A methionine on one of the target's β-strands lay at the heart of this site, surrounded by valines and leucines and fringed with charged side chains. The target was a bacterial PqqD family protein, and the binder a helical minibinder of 70 residues.

Target sequence: MENKRNPMRKQDLVWREVDGEVVILTSDNKLMHVLNDVGSRIWTLLDGEHDLAAIAAIISTEYGEAEDTIKKDLVEHLEKLRQLNLLEE

Starting binder sequence: SSEELYEFFVKNFAKIFGVSEEEAKRLIEEVAEEYGDEFDLDKIDEDNIADFMEIMYKNLKRIIRKRRAQ

The binder's first helix lay across that methionine, target Met32, and the loop just before it. Its third helix covered the target's Val14, Val18, Val23 and Leu25 and formed salt bridges with Arg16 and Glu21. All structures and binding outcomes described here were computed, and none was measured. Each variant was made from the running best and compared with it, and every mutation was in the binder.

## Tyr57 to leucine

Y57L was predicted to destabilize the complex severely. Tyr57, on the third helix, had rested against the target's Val18, Val23 and Val34 while hydrogen bonding to Glu21. Leucine kept Val18 and Val23 but lost the other partners, and binder Lys58 came away from Val18. A shorter, purely aliphatic side chain apparently could not cover this patch and its polar edge.

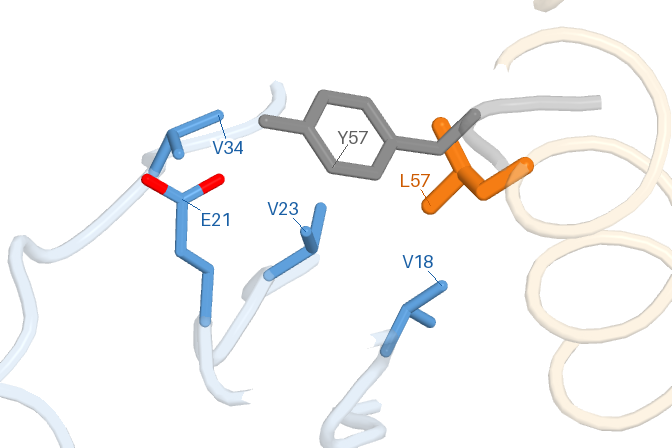
Y57L beside target Val18, Glu21, Val23 and Val34, with the old side chain gray, the new one orange and the target's residues blue. Dashes in these pictures mark polar contacts in a single prediction; the text follows the consensus of the predictions, so the two can differ.

## Positions 3, 15 and 50

E3K+K15R+A50G was predicted to stabilize the complex and became the running best. On the first helix, position 3 had no lasting contact before or after, whereas Arg15 gained a hydrogen bond to the backbone of target Met32. On the third, Gly50 only grazed the target's Val14 and Arg16, as alanine had. The new hydrogen bond was a plausible contributor, but no mutation was tested separately.

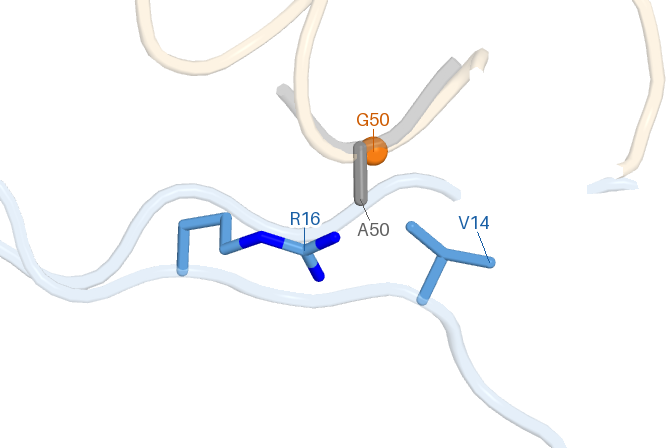
A50G next to target Val14 and Arg16.

## Lys11 to glutamate

With K11E, predicted stability was essentially unchanged, and the mutation was not kept. Neither side chain engaged the target steadily from this spot on the first helix, which probably explained why a charge reversal mattered so little.

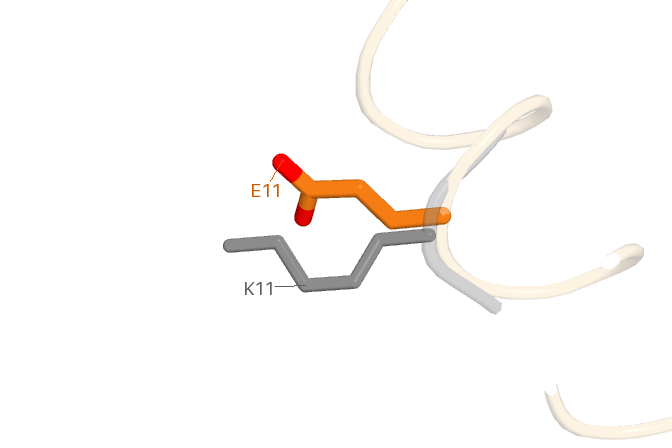
K11E, with no target residue near enough to be drawn.

## Tyr57 to histidine

Y57H was predicted to destabilize the complex. Histidine preserved the packing on target Val18, Val23 and Val34 and the hydrogen bond to Glu21, so the contacts alone did not account for the loss. Its smaller, more polar ring may simply have been a poorer cover for the valines.

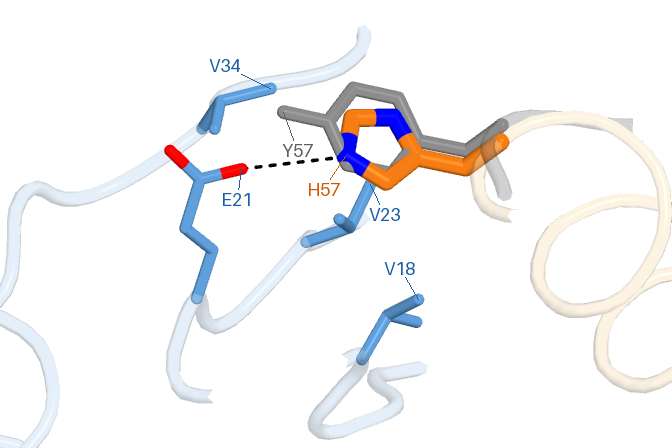
Y57H among target Val18, Glu21, Val23 and Val34.

## Lys61 to phenylalanine

The prediction for K61F was a less stable complex. Lys61, one turn along the third helix from Tyr57, had formed a salt bridge with target Glu21, which phenylalanine only brushed. The likely cost was trading a complementary charge for a ring with little to lie against.

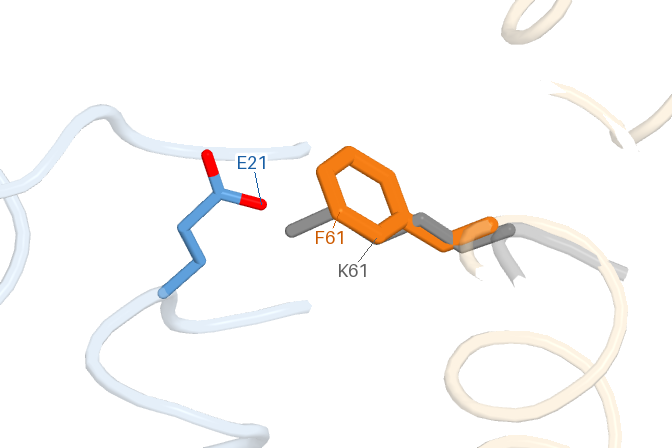
K61F opposite target Glu21.

## Tyr57 to lysine

Y57K was predicted to be strongly destabilizing. The variant had no reliable bound arrangement to compare with tyrosine's contacts at target Val18, Val23, Val34 and Glu21. Lysine could in principle pair with the glutamate, but a flexible, charged chain was presumably a poor match for the valines.

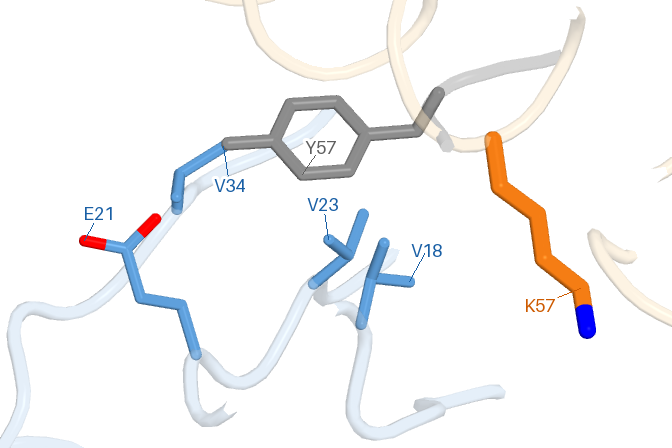
Y57K with target Val18, Glu21, Val23 and Val34.

## Ile49 to arginine

I49R made no appreciable difference to predicted stability and was not retained. Like isoleucine, the arginine leaned on target Leu25 from the start of the third helix. It added a hydrogen bond to Asn29, which binder Leu5 now touched as well. Arginine's aliphatic stem probably stood in for isoleucine, while the extra contacts brought no evident benefit.

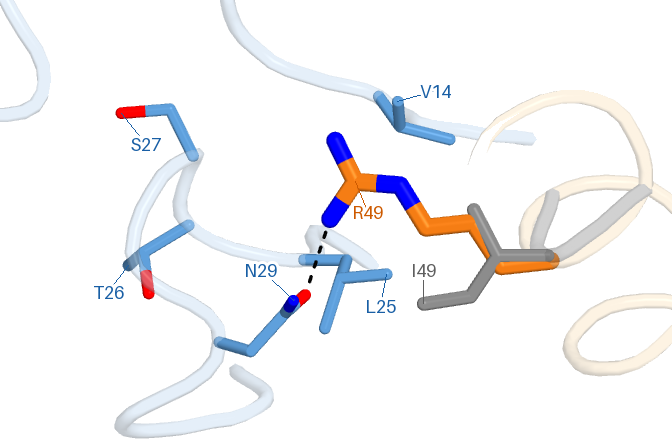
I49R near target Val14, Leu25 and Asn29.

## Asp51 to tyrosine

D51Y was predicted to leave the complex about as stable as the running best. The salt bridge from this third-helix position to target Arg16 gave way to a glancing contact, and binder Asn12 gained a hydrogen bond to the backbone of target Lys30. The bridge seemed dispensable, perhaps because binder Glu54 also paired with Arg16.

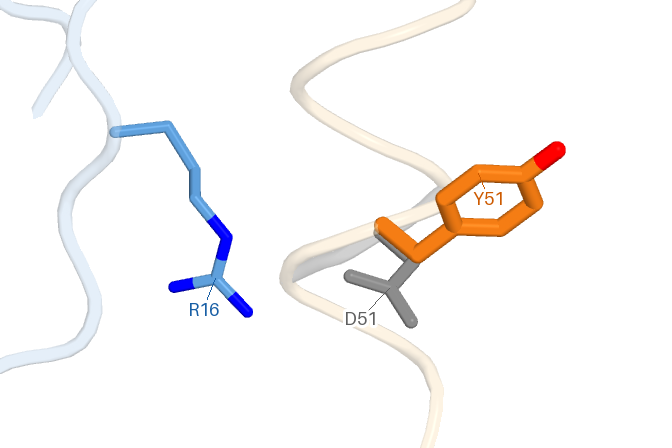
D51Y alongside target Arg16.

## Glu54 to glutamine

For E54Q, too, the predicted effect was neutral, so glutamate stayed. Glutamine retained the packing against target Arg16 and Val18, exchanging the salt bridge to Arg16 for a hydrogen bond to the backbone of Glu17. The charge evidently mattered little when a side chain of similar shape filled the space.

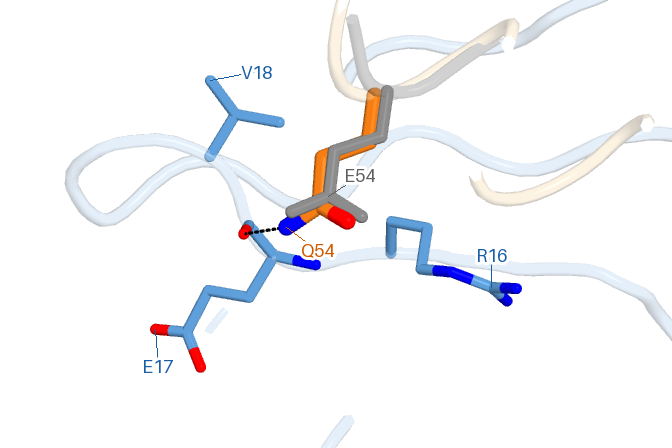
E54Q against target Arg16, Glu17 and Val18.

## Positions 15, 50 and 53

R15M+G50W+M53F was predicted to destabilize the complex greatly. The binder shifted as Trp50 spread over the target's Val14, Arg16, Val18, Val23 and Leu25. Phe53 held Val23 and Met32 and reached Val18, but gave up methionine's contacts with Val14, Trp15, Arg16 and Leu25. Met15 touched target Leu31 instead of bonding to the Met32 backbone.

Binder Lys61 found target Asp19, but the first helix loosened, with Phe8 leaving Leu31 and both Phe13 and Ile16 leaving Met32. Added bulk on the third helix may have levered it away, though this variant could not apportion the blame.

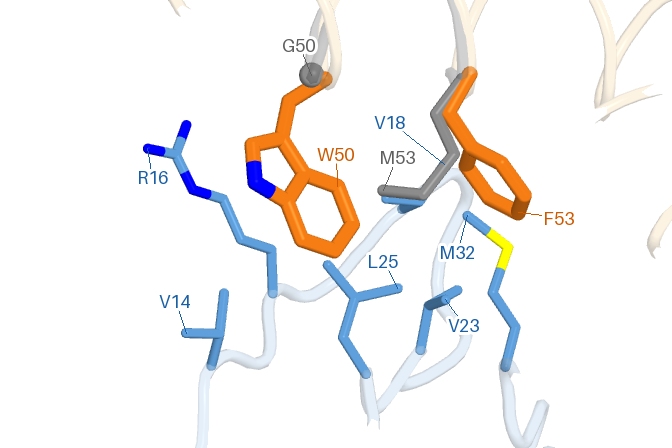
M53F and G50W with target Val14, Arg16, Val18, Val23, Leu25 and Met32, the old binder laid onto the new pose.

## Gly50 to tryptophan

G50W alone was enough for a large predicted destabilization. Where glycine had scarcely met the target, tryptophan pressed on Val14, Trp15, Arg16 and Leu25. Binder Met53 moved from Trp15 to Val18 and Lys58 paired with target Asp19, while Ile49 lost Leu25 and Phe8 lost Met32. The ring seemed to act as a wedge, making its own contacts at the expense of others.

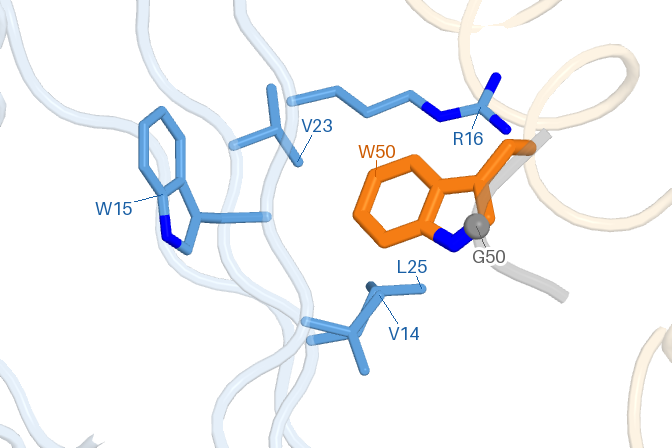
G50W against target Val14, Trp15, Arg16, Val23 and Leu25.

## Positions 8, 15 and 57

A steep fall in predicted stability followed F8K+R15A+Y57F, and no trustworthy pose emerged. Phe8, on the first helix, had contacted the target's Leu25, Lys30, Leu31 and Met32, so lysine put a charge on a largely hydrophobic surface. Alanine could not make Arg15's bond to the Met32 backbone, nor phenylalanine Tyr57's bond to Glu21. Any of these could have contributed, so the value of the tyrosine hydroxyl remained unsettled.

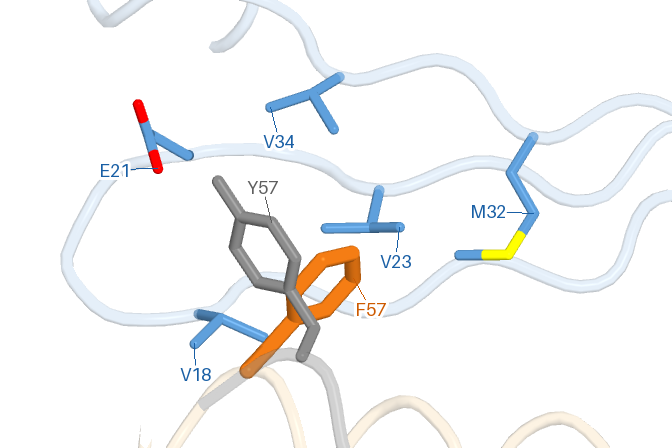
Y57F with target Val18, Glu21, Val23, Met32 and Val34, the variant laid onto the earlier design's pose.

## Tyr57 to isoleucine

Y57I was predicted to destabilize the complex, though less severely than leucine had. It likewise kept target Val18 and Val23 and lost Val34 and Glu21. Binder Lys61 gained a hydrogen bond to the Val18 backbone, which may have softened the loss, but the contacts offered no firm explanation for the gap between the isomers.

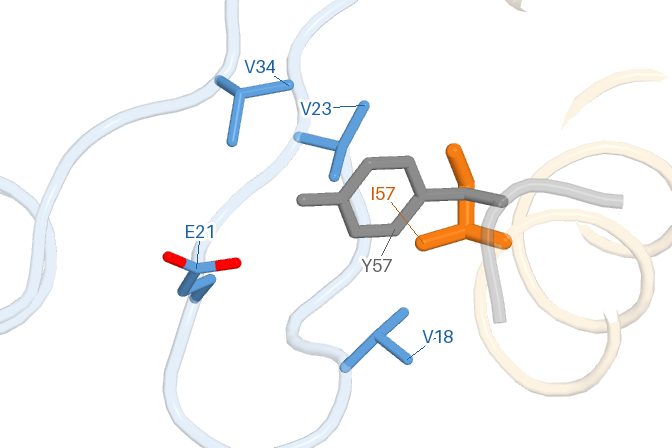
Y57I facing target Val18, Glu21, Val23 and Val34.

## Asp51 to asparagine

D51N had a negligible predicted effect and was not carried forward. The salt bridge to target Arg16 became a hydrogen bond. Together with the tyrosine variant, this suggested that position 51 did not need its negative charge.

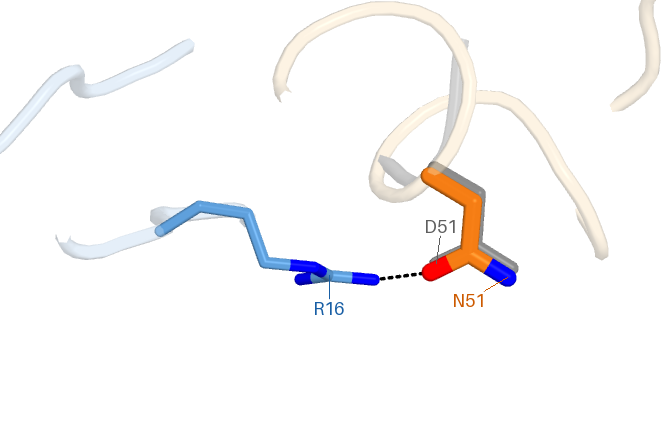
D51N next to target Arg16.

## Phe8 to methionine

F8M was predicted to stabilize the complex, making it the new running best. Methionine stayed on the target's Leu25 and Lys30 but dropped phenylalanine's contacts with Leu31 and Met32. Meanwhile binder Leu5 settled against Asn29, and Asn12 bonded to the Lys30 backbone. A slimmer, flexible hydrophobe may have let the first helix sit better on this loop, although each of those gains had appeared earlier without a predicted benefit.

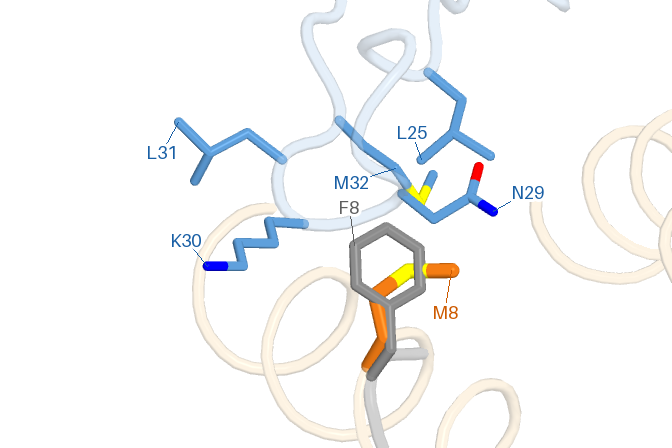
F8M beside target Leu25, Asn29, Lys30, Leu31 and Met32.

## Positions 15, 46 and 61

R15I+E46D+K61E was predicted to destabilize the complex drastically, leaving no dependable pose. Arg15 had bonded to the target's Met32 backbone, Glu46 had reached Asn29 from a binder loop, and Lys61 had paired with Glu21. Placing a glutamate near the acidic Glu21 and Asp19 was a likely source of repulsion, consistent with K61F, but the mutation was never tried alone.

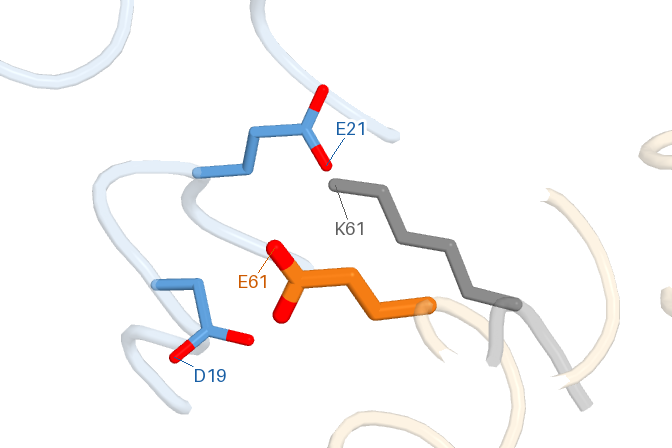
K61E near target Asp19 and Glu21, the variant laid onto the earlier design's pose.

## Positions 15, 46 and 54

R15I+E46H+E54Y left predicted stability roughly where it was and was not adopted. Ile15 made no steady contact and His46 only skimmed target Asn29, so the hydrogen bonds from those positions were gone. Tyr54 traded the Arg16 salt bridge for packing along the target's Arg16, Glu17 and Val18. Elsewhere, binder Met8 reached Met32, Ile49 reached Val14 and Lys58 paired with Asp19. Gains may have offset losses, but Arg15 was not indispensable in this setting.

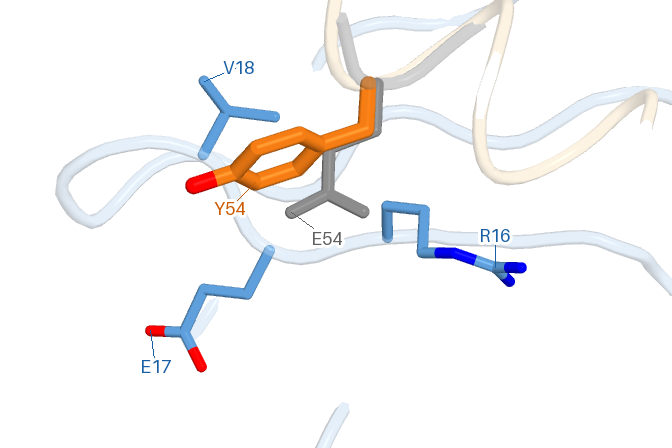
E54Y along target Arg16, Glu17 and Val18.

## Positions 5, 16 and 53

L5S+I16L+M53I was predicted neither to stabilize nor to destabilize the complex noticeably, and the running best stood. On the first helix, Ser5 let go of target Asn29, while Leu16 kept isoleucine's hold on Met32 and Val34. Ile53 retained Val23 and Met32, swapping Val14 and Trp15 for Leu25. Binder Met8 gained Met32, Ile49 gained Val14, and the Gly50 backbone hydrogen bonded to Arg16. The hydrophobic center seemed able to repack around aliphatic side chains of similar size.

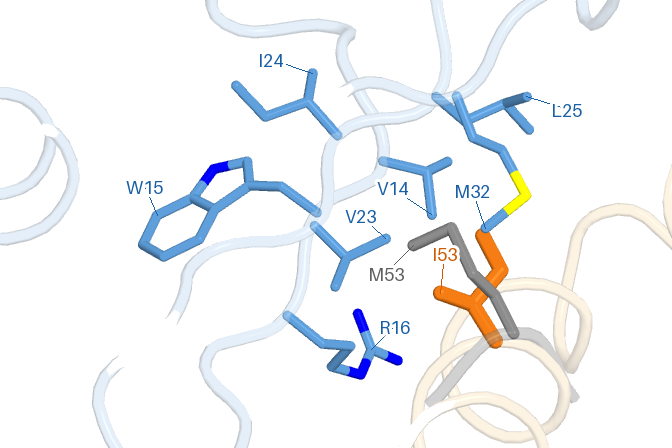
M53I among target Val14, Trp15, Val23, Leu25 and Met32.

## Positions 13, 49 and 53

For F13W+I49S+M53F, the prediction was a far less stable complex. Trp13, on the first helix, still lay on target Met32, but Ser49 gave up isoleucine's packing on Leu25 and only grazed it and Asn29. Phe53 contacted Val23, Leu25 and Met32 and lost Val14 and Trp15. Since Ile53 had the same partners in a neutral variant, that pattern was not a sufficient explanation. Crowding by the larger rings or lost packing at position 49 could have been responsible.

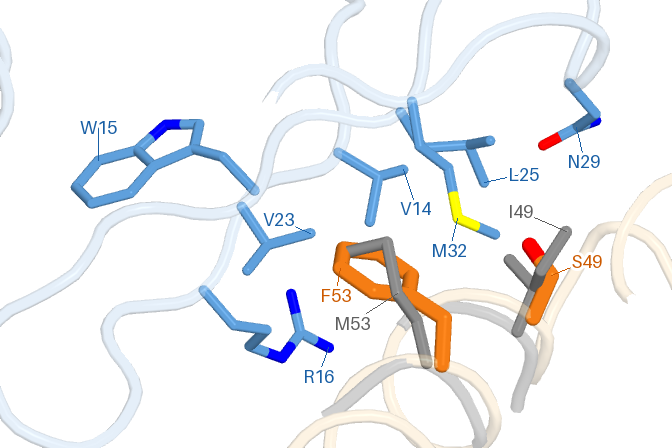
M53F and I49S with target Val14, Trp15, Val23, Leu25, Asn29 and Met32.

## What the target wants

The best design overall carried E3K+F8M+K15R+A50G. It was predicted to form a much more stable complex than the starting binder, with a confidently modelled interface.

Final binder sequence: SSKELYEMFVKNFARIFGVSEEEAKRLIEEVAEEYGDEFDLDKIDEDNIGDFMEIMYKNLKRIIRKRRAQ

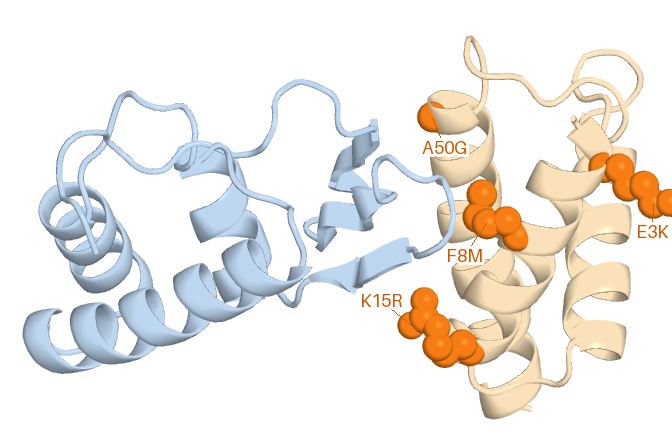
The whole final complex, with the target pale blue, the binder pale orange and the side chains that differ from the start as orange spheres.

The predictions favored a hydrophobic center with carefully sized side chains. At binder position 57 they favored tyrosine, which covered the target's Val18, Val23 and Val34 and bonded to Glu21, over leucine, isoleucine, histidine or lysine. Lysine at 61 supplied a positive partner for the same glutamate. Position 50 was best kept small, and position 53 suited methionine or, in one combination, isoleucine.

On the first helix, methionine was preferred to phenylalanine at position 8. Phe9, Phe13 and Ile16 covered target Met32, and Asn12 and Arg15 bonded to the target's backbone, although none of their contributions was isolated. Position 49 accepted either isoleucine or arginine against target Leu25, while positions 11, 51 and 54 tolerated changes of charge.

Above all, the predictions argued against replacing Tyr57, wedging a large ring in at 50 or removing the positive charge at 61. Phenylalanine at 53 also deserved caution, having appeared only in combinations predicted to be strongly destabilizing.